# Fitting a helical minibinder to a microspherule protein 1-like target

A tyrosine stands on a helix of this target, a microspherule protein 1-like protein from rosids, offering both a ring to pack against and a hydroxyl for hydrogen bonding. Nearby, hydrophobic patches and charged side chains extend along the helix and across neighbouring strands.

Target sequence: MTAMIDNFLRYQNEETKRAIIRLEQGAHSYMQRAIASHGAFAVLYGRHSKHYIKKPEVLLGRATEDIIVDIDLGREGRANKISRRQAIIEMDKRGSFCLKNLGKCSISVNNKEVGPGQSLSLISSCLIEIRGMPFVFETSQTCVKQYLDNITKNNQL

Starting binder, 85 residues in three helices: DDEFFEEILEVAEDIIEFAEEEFGEDDEMYDELIFALLEVIQKAKIFIKKDSSGDDDDVDEAEEALEEAIADFFEVVKEALEKLQ

Folding the sequences together gives this model.
């Protein structure tokens, strides 16, 4: 096990790169079909739940009797110390996404820390970690474009 | 070594194809396999990036995270095989 990892970085040949690309493309293709079939343009994919994103601003957090969230992070198991309003994921008018940390705990995006009150641009296929709970964020550019085209059409009526 | 990781990637591809056939893309077990695979892929990409930067402490941390993701993936595979019995 350890010897495999030690050699992985020294041996980044074309075969290893092609295998990683092939696997990522296969998983991406699956995720693209899933996003489209659910009428969404993005998904936050967790270990125990999938959260399809169908609107340009979604609130992530721990749902309580008093607080309603769009994505209930409590469904991923023990959500100790997750803020009731933990983060916002939003899409701008150009189809770009960002994450804003509203909570008191740090969020990690591809191993980059997003501290309380900070924001970070999101790209498709990024790994988001909140209190040790991993999520993969995926977007469908096709579905994003369709959503934005519909908004533009409605605004010009 | 490098051959072992290449074998892991090839096995993962075969497992995903098998799971799609046996469970279907709508099955929760297929979803768990896809997520575990995605976590392996992302940790591997992070590991490669950190190693090229030369920060030894960050590399060790990323290596440990990748090893954990691989172990988790095969635990999910074990669960999938048990479900088929």
């Amino acid at each position: 096990m350890t010897a495999m990892i030690d050699n992985f970085l020294r041996y980044q040949n074309e075969e290893t790169k092609r295998a990683i690309i092939r696997l990522e493309q296969g998983a991406h293709s699956y995720m693209q079909r899933a996003i489209a079939s659910h009428g969404a343009f993005a998904v936050l994919y967790g270990r125990h739940s999938k959260h399809y994103i169908k609107k340009p601003e979604v609130l992530l957090g721990r749902a309580t009797e008093d607080i309603i969230v769009d994505i209930d992070l409590g469904r991923e198991g023990r959500a100790n110390k997750i803020s009731r309003r933990q983060a916002i994921i939003e899409m701008d008018k150009r189809g770009s996404f960002c994450l804003k940390n509203l909570g008191k705990c740090s969020i990690s995006v591809n191993n980059k820390e997003v501290g309380p009150g900070q924001s970070l641009s999101l790209i498709s296929s990024c790994l988001i970690e909140i209190r040790g709970m991993p999520f993969v964020f995926e977007t469908s550019q096709t579905c994003v474009k369709q959503y934005l085209d519909n908004i533009t059409k409605n605004n010009q009526l | 070594d490098d051959e072992f990781f290449e074998e892991i990637l090839e096995v993962a591809e075969d497992i995903i194809e098998f799971a799609e056939e046996e469970f279907g893309e709508d099955d929760e077990m297929y979803d768990e396999l896809i997520f575990a695979l995605l976590e392996v892929i992302q940790k591997a990409k992070i590991f490669i990036k950190k190693d090229s930067s030369g920060d030894d402490d960050d590399v060790d941390e990323a290596e440990e995270a990748l090893e954990e993701a691989i172990a988790d993936f095969f635990e999910v595979v074990k669960e999938a095989l048990e479900k088929l019995q």

All structures and binding effects described here are inferred by computation, and none has been observed experimentally. Each trial is compared with the parent sequence, the best design up to that point. Residues belong to the binder unless labelled as the target's.

## The helix contacts and connecting loop

Trial 1 makes F4M + F5L + I41D. In the first helix, F4 rests on target M4 and F5 on target F8 and T16; in the second, I41 lies against target L23 and E24. The variant is a poorer predicted binder, with no reliable pose. Placing a carboxylate beside a leucine and a glutamate is plausibly costly, although the lost aromatic rings may also matter.

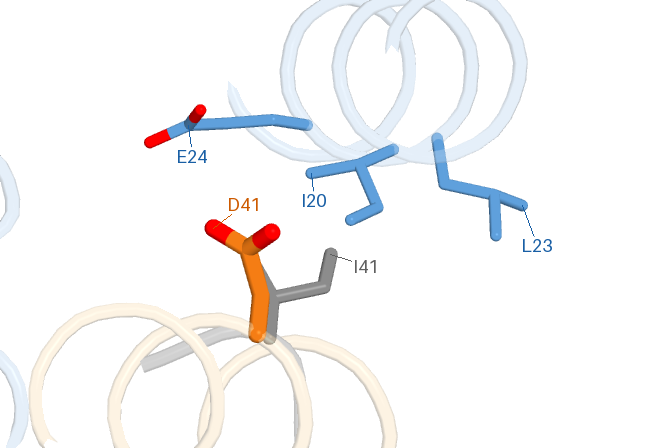
I41D overlaid on the parent's pose near target I20, L23 and E24, with the old side chain gray, the new one orange and target residues blue. Here and below, any dashes link polar atoms that lie close in one sampled model; some don't hold up in repeat predictions, and the text doesn't count them.

Trial 2 tests D2E + E63D. D2 grazes target N7 and Y11, while E63, in the third helix, meets target I5. Predicted affinity is essentially unchanged, and the parent sequence stays. E2 reaches target Q12 and D63 has no stable partner, suggesting peripheral roles.

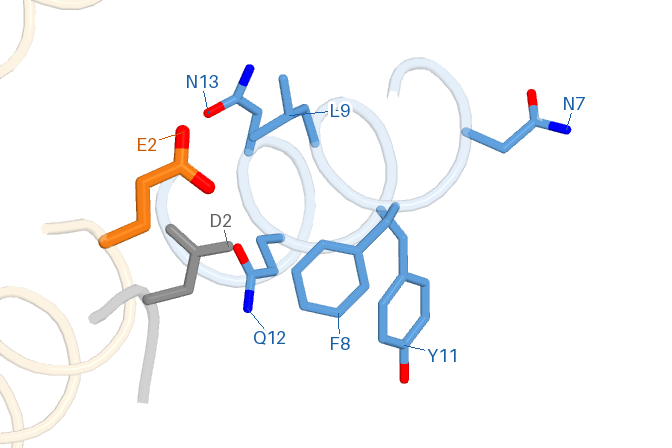
D2E near target N7, Y11 and Q12.

Trial 3 introduces E25L in the loop after the first helix. E25 packs against target Y30, hydrogen-bonds to it through the backbone and forms a salt bridge with target R33. Predicted affinity is lower, and the complex cannot be placed with confidence. Leucine cannot pair with arginine, so the missing charge is a likely cause.

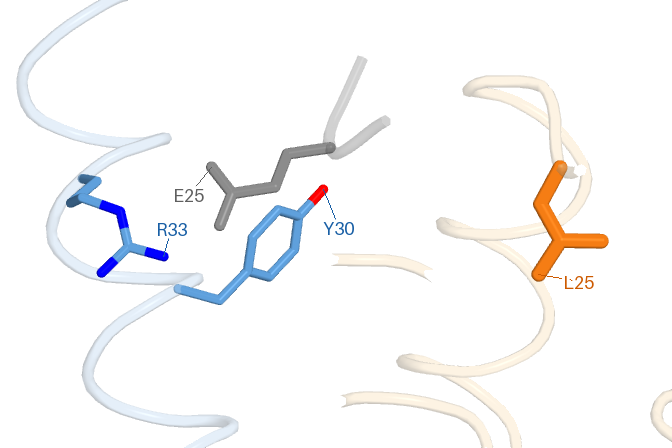
E25L overlaid on the parent's pose beside target Y30 and R33.

## Charged residues around the site

Trial 4 combines E13Q + D26E + K43R. E13 pairs with target R22 and touches target L23, loop residue D26 has no steady partner, and K43 lies on target L127 while pairing with target E129. The result is a better predicted binder and becomes the parent sequence. R43 keeps the lysine's contacts, Q13 only brushes its neighbours, and E26 stays free. A12 gains contact with target L23, and I46 with target L127, but no replacement can be credited individually.

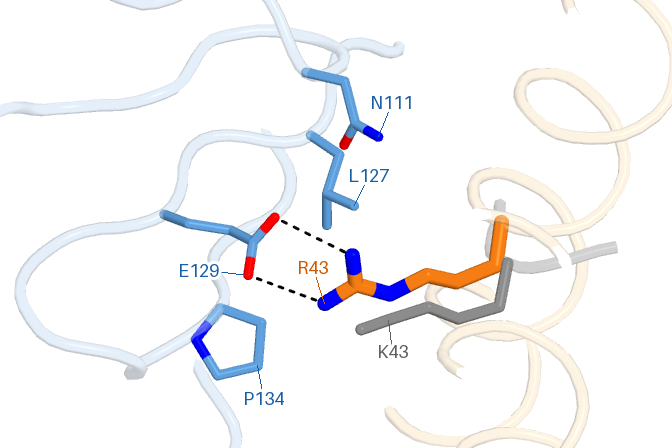
K43R beside target L127 and E129.

In trial 5 the replacement is E6R. This first-helix glutamate has no steady contact, though in the starting design it lay near target E15. Predicted affinity rises, and R6 is carried forward. The arginine packs against target E15 and forms a salt bridge with it, while a shifted pose brings D2 and F5 to target T16 and L9 to target L23. Complementing the target's charge probably helps seat the helix.

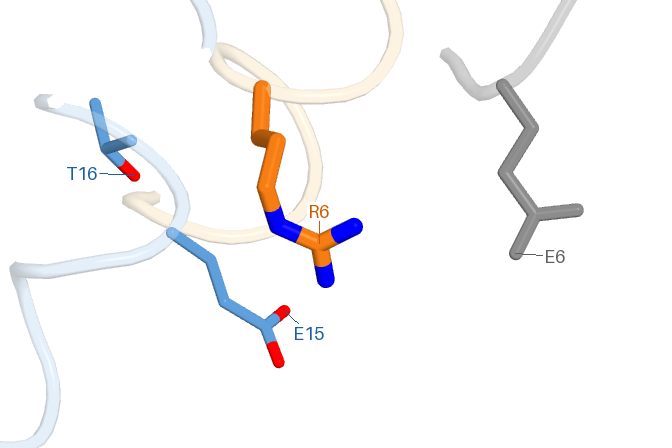
E6R near target E15 and T16, with the old binder overlaid on the new pose.

Trial 6 makes E25K + D31L. E25 pairs with target R33; D31, in the second helix, hydrogen-bonds to target Y30 and pairs with target K50. This is a poorer predicted binder. K25 still contacts target Y30 but puts a positive charge near target R33, and L31 lies against target Y30 and Y45. The added hydrophobic contact apparently cannot offset the lost charge pairing.

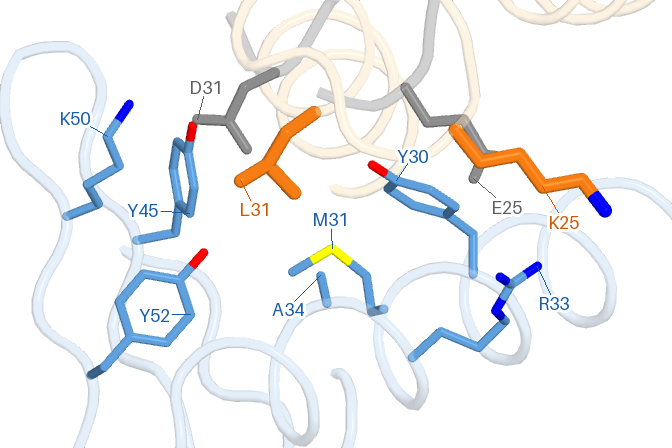
E25K + D31L among target Y30, R33, Y45 and K50.

## Packing against the target's helix and strands

Trial 7 tests L9V, at a first-helix leucine nestled against target A19, I20 and L23. Predicted affinity falls. Of these partners, valine retains only A19, and the pose shifts, breaking the bond from D2 to target T16. The shorter side chain probably cannot span this hydrophobic patch.

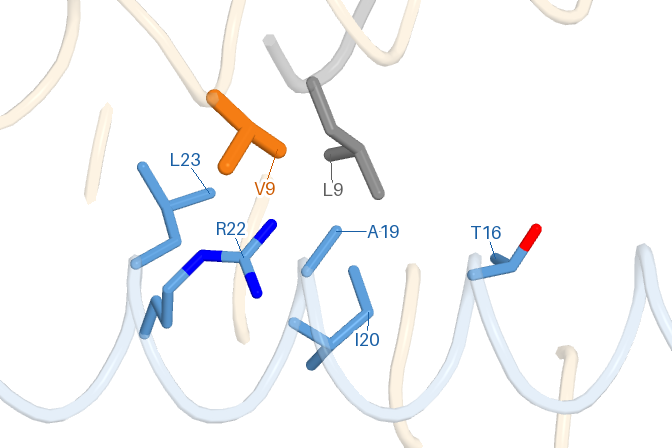
L9V near target A19, I20 and L23.

Trial 8 brings together D2L + R43G + V76Q. D2 hydrogen-bonds to target T16, R43 contacts target L127 and E129, and third-helix V76 has no regular partner. Predicted affinity holds about level, so the parent sequence is retained. L2 touches target N13, while G43 and Q76 make no lasting contact. In the shifted pose, new hydrogen bonds from E28 to target H38 and from D31 to target Y52 may compensate for the losses.

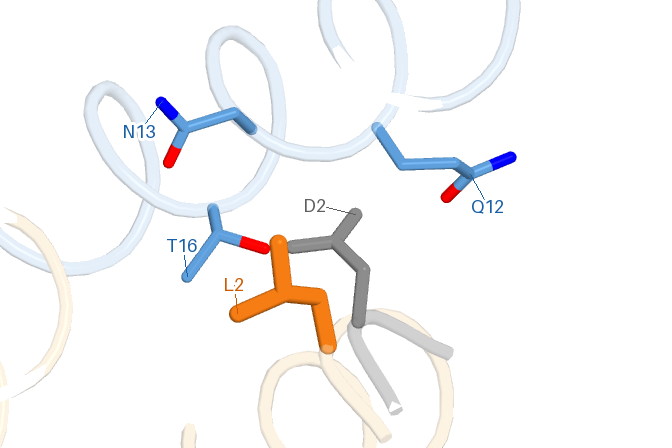
D2L near target Q12, N13 and T16.

Trial 9 makes R6H + A12N + F35S. R6 pairs with target E15, A12 skims target L23, and second-helix F35 covers target Y45, G46, R47, P134 and F135. The variant is a far poorer predicted binder. The pose moves, H6 loses the salt bridge, N12 has no steady contact and S35 scarcely reaches the target. Leaving so broad a surface uncovered is a likely contributor, though its cost is not isolated.

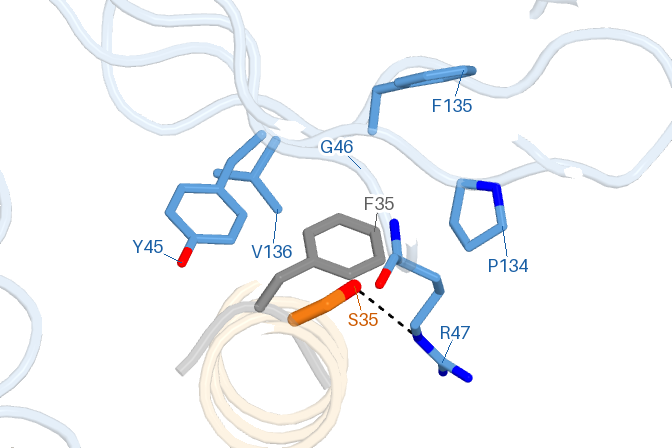
F35S facing target Y45, G46, R47 and P134.

Trial 10 pairs Q13F + A44Q. Q13 now rests on target R22 and L23, and second-helix A44 lightly touches target I20. Predicted affinity is lower. F13 keeps the same partners and Q44 meets target F8 and L9, but the pose changes, separating F5 from target T16 and binder L9 from target A19. The extra bulk may disturb the seating of the first helix.

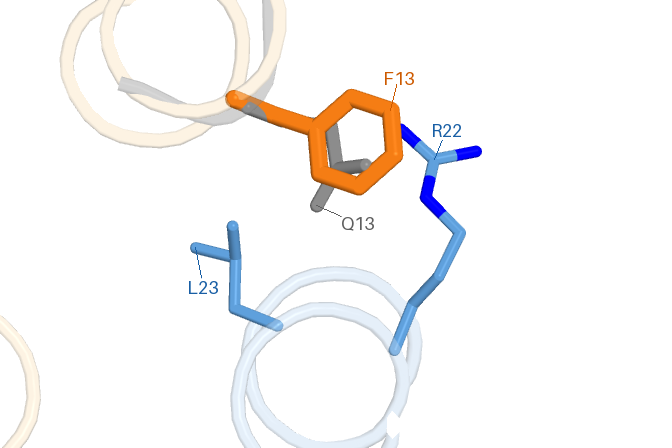
Q13F beside target R22 and L23.

## Around target R47 and its neighbours

Trial 11 introduces D72Y in the third helix, where the aspartate makes only glancing contact with target R47. The variant is a better predicted binder and becomes the parent sequence. Y72 packs against the arginine, and contacts also form from D31 to target Y45 and from I34 to target A27. An aromatic ring suits arginine's flat, charged end, which may explain the gain.

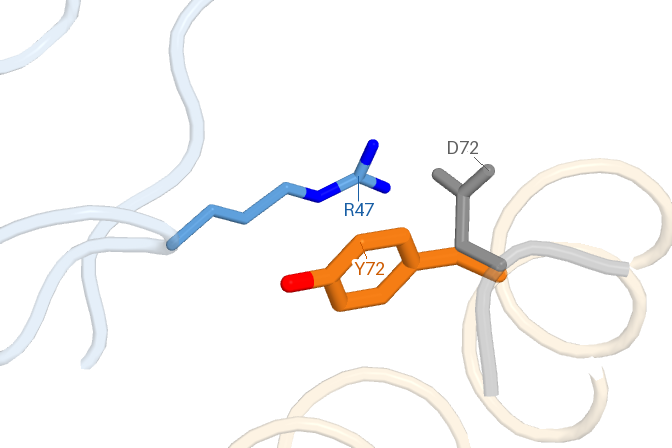
D72Y beside target R47.

Trial 12 tests F23E + E39Y. First-helix F23 has no steady target contact, whereas second-helix E39 pairs with target R47 and touches target P134. Predicted affinity drops. Y39 lies on target L127 and P134 without the salt bridge, E23 finds no partner, and E25 loses its hold on target Y30 and R33. Either the missing charge at position 39 or a disturbance of the loop could be responsible.

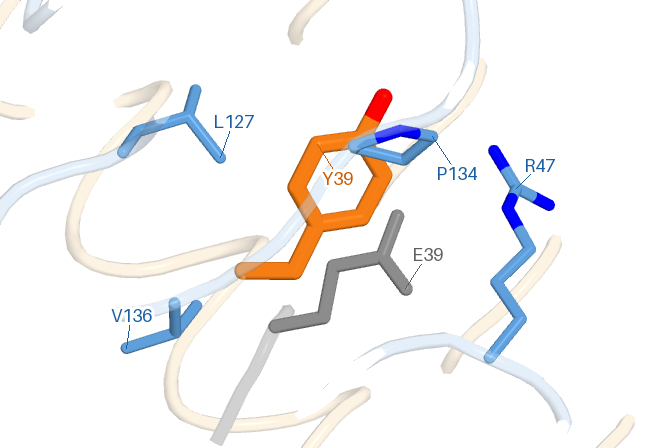
E39Y among target R47, L127 and P134.

Trial 13 makes Q13R + D31N. Q13 touches target L23, while D31 packs and hydrogen-bonds with target Y30 and Y45 and pairs with target K50. Predicted affinity is much lower. R13 brings a positive charge close to target R22. N31 hydrogen-bonds to target Y30 and K50 but cannot form a salt bridge, and E68 loses its pairing with target R47. Repulsion and lost attraction probably act together.

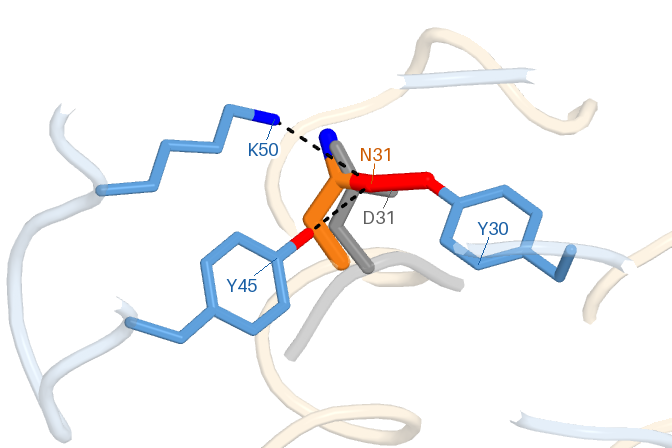
D31N among target Y30, Y45 and K50.

## Along the binder's second helix

Trial 14 combines I48T + D51V, at residues that just brush target I20 and L9, respectively. The outcome is a poorer predicted binder. T48 meets target F8 and V51 has no stable partner; F5 leaves target T16, and D31 loses its backbone bond to target Y45. The local contacts offer no clear explanation.

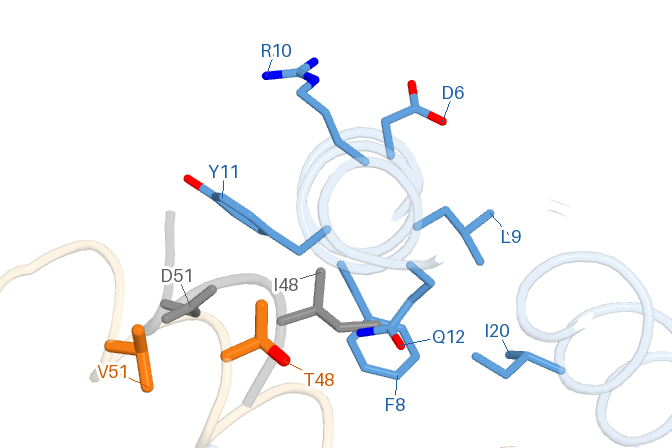
I48T + D51V near target F8, L9 and I20.

Trial 15 makes F35R + F47W. F35 spreads across target Y45, G46, R47, F135 and V136, while F47 has no steady contact. Predicted affinity is higher, and both replacements enter the parent sequence. R35 preserves much of the packing and hydrogen-bonds to the backbone of target Y45, G46 and P134, despite the like charge of target R47. Since W47 stays clear of the target, these bonds are the likelier explanation, though the replacements are not tested separately.

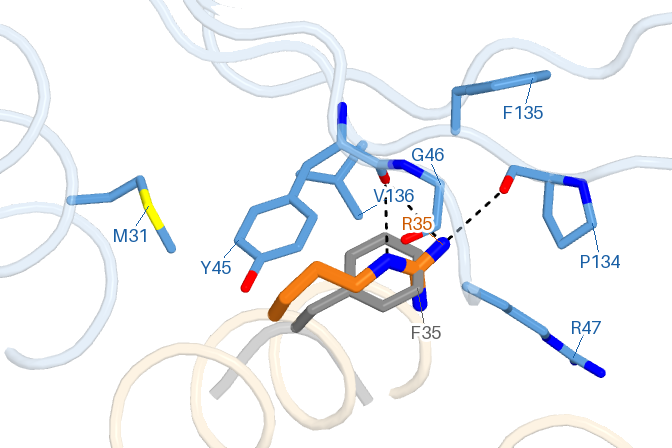
F35R among target Y45, G46, R47, P134 and V136.

Trial 16 tests D2N + K50Q. D2 now hydrogen-bonds to target N13, and binder K50 grazes target N111. Predicted affinity stays about the same, as does the choice of parent sequence. N2 and Q50 touch the target only lightly, while R6 gains a hydrogen bond to target Q12. Position 2 again appears tolerant.

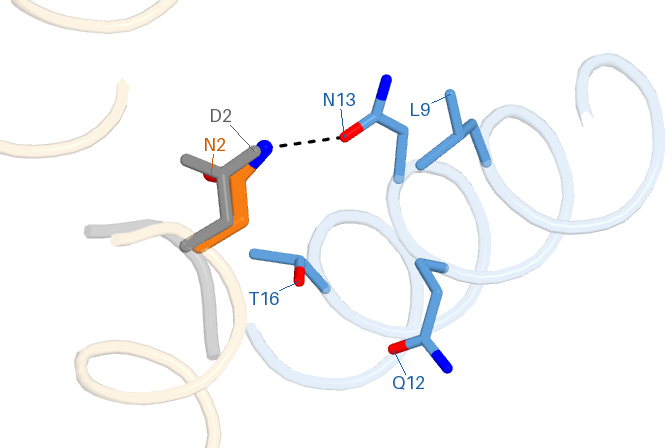
D2N near target Q12, N13 and T16.

Trial 17 introduces L37K, at a leucine in slight contact with target L23 and A27. This variant is a far poorer predicted binder. K37 hydrogen-bonds to the backbone of target L23, but L9 loses target A19 and E25 loses target Y30. A charge in this hydrophobic setting may be costly to bury and may unsettle the surrounding packing.

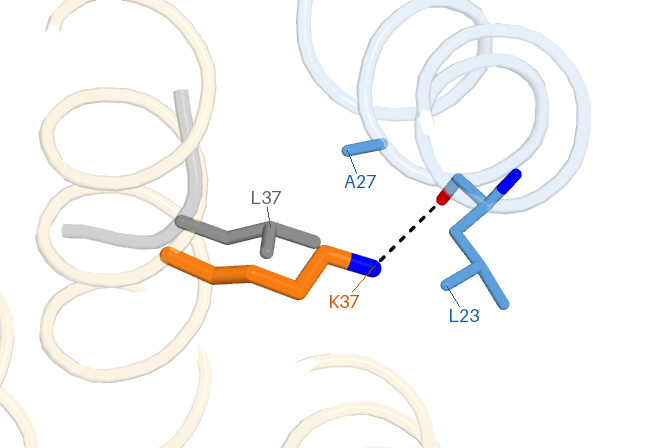
L37K beside target L23 and A27.

## What the target wants from a binder

The best design comes from trial 15 and is a far better predicted binder than the start, with a confidently modelled interface. It carries E6R + E13Q + D26E + F35R + K43R + F47W + D72Y.

Final sequence: DDEFFREILEVAQDIIEFAEEEFGEEDEMYDELIRALLEVIQRAKIWIKKDSSGDDDDVDEAEEALEEAIAYFFEVVKEALEKLQ

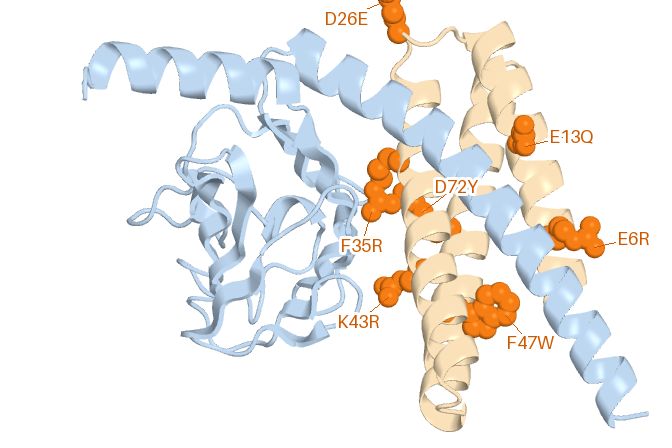
The final complex, with the target pale blue, the binder pale orange and side chains that differ from the start as orange spheres.

The predictions favor a hydrophobic centre against the target helix. F5, L9, I34, L38 and I41 cover the stretch from target T16 to M31, with leucine preferred at positions 9 and 37. Around this centre they favor complementary charges: R6 near target E15, E25 near target R33, D31 near target K50 and probably E39 near target R47. E25 and D31 also engage target Y30.

Beside target R47, the models favor an aromatic ring at position 72 and a large side chain at position 35, with arginine able both to pack and to reach the target backbone. Position 2 tolerates variety, and the salt bridge at position 43 appears dispensable.

The predictions argue against shortening residues 9 or 35, placing charge at 37 or 41, removing the acids at 25 or 31, and putting arginine or phenylalanine at 13. Apart from positions 9, 25 and 37, these cautions rest on grouped replacements and are correspondingly less certain.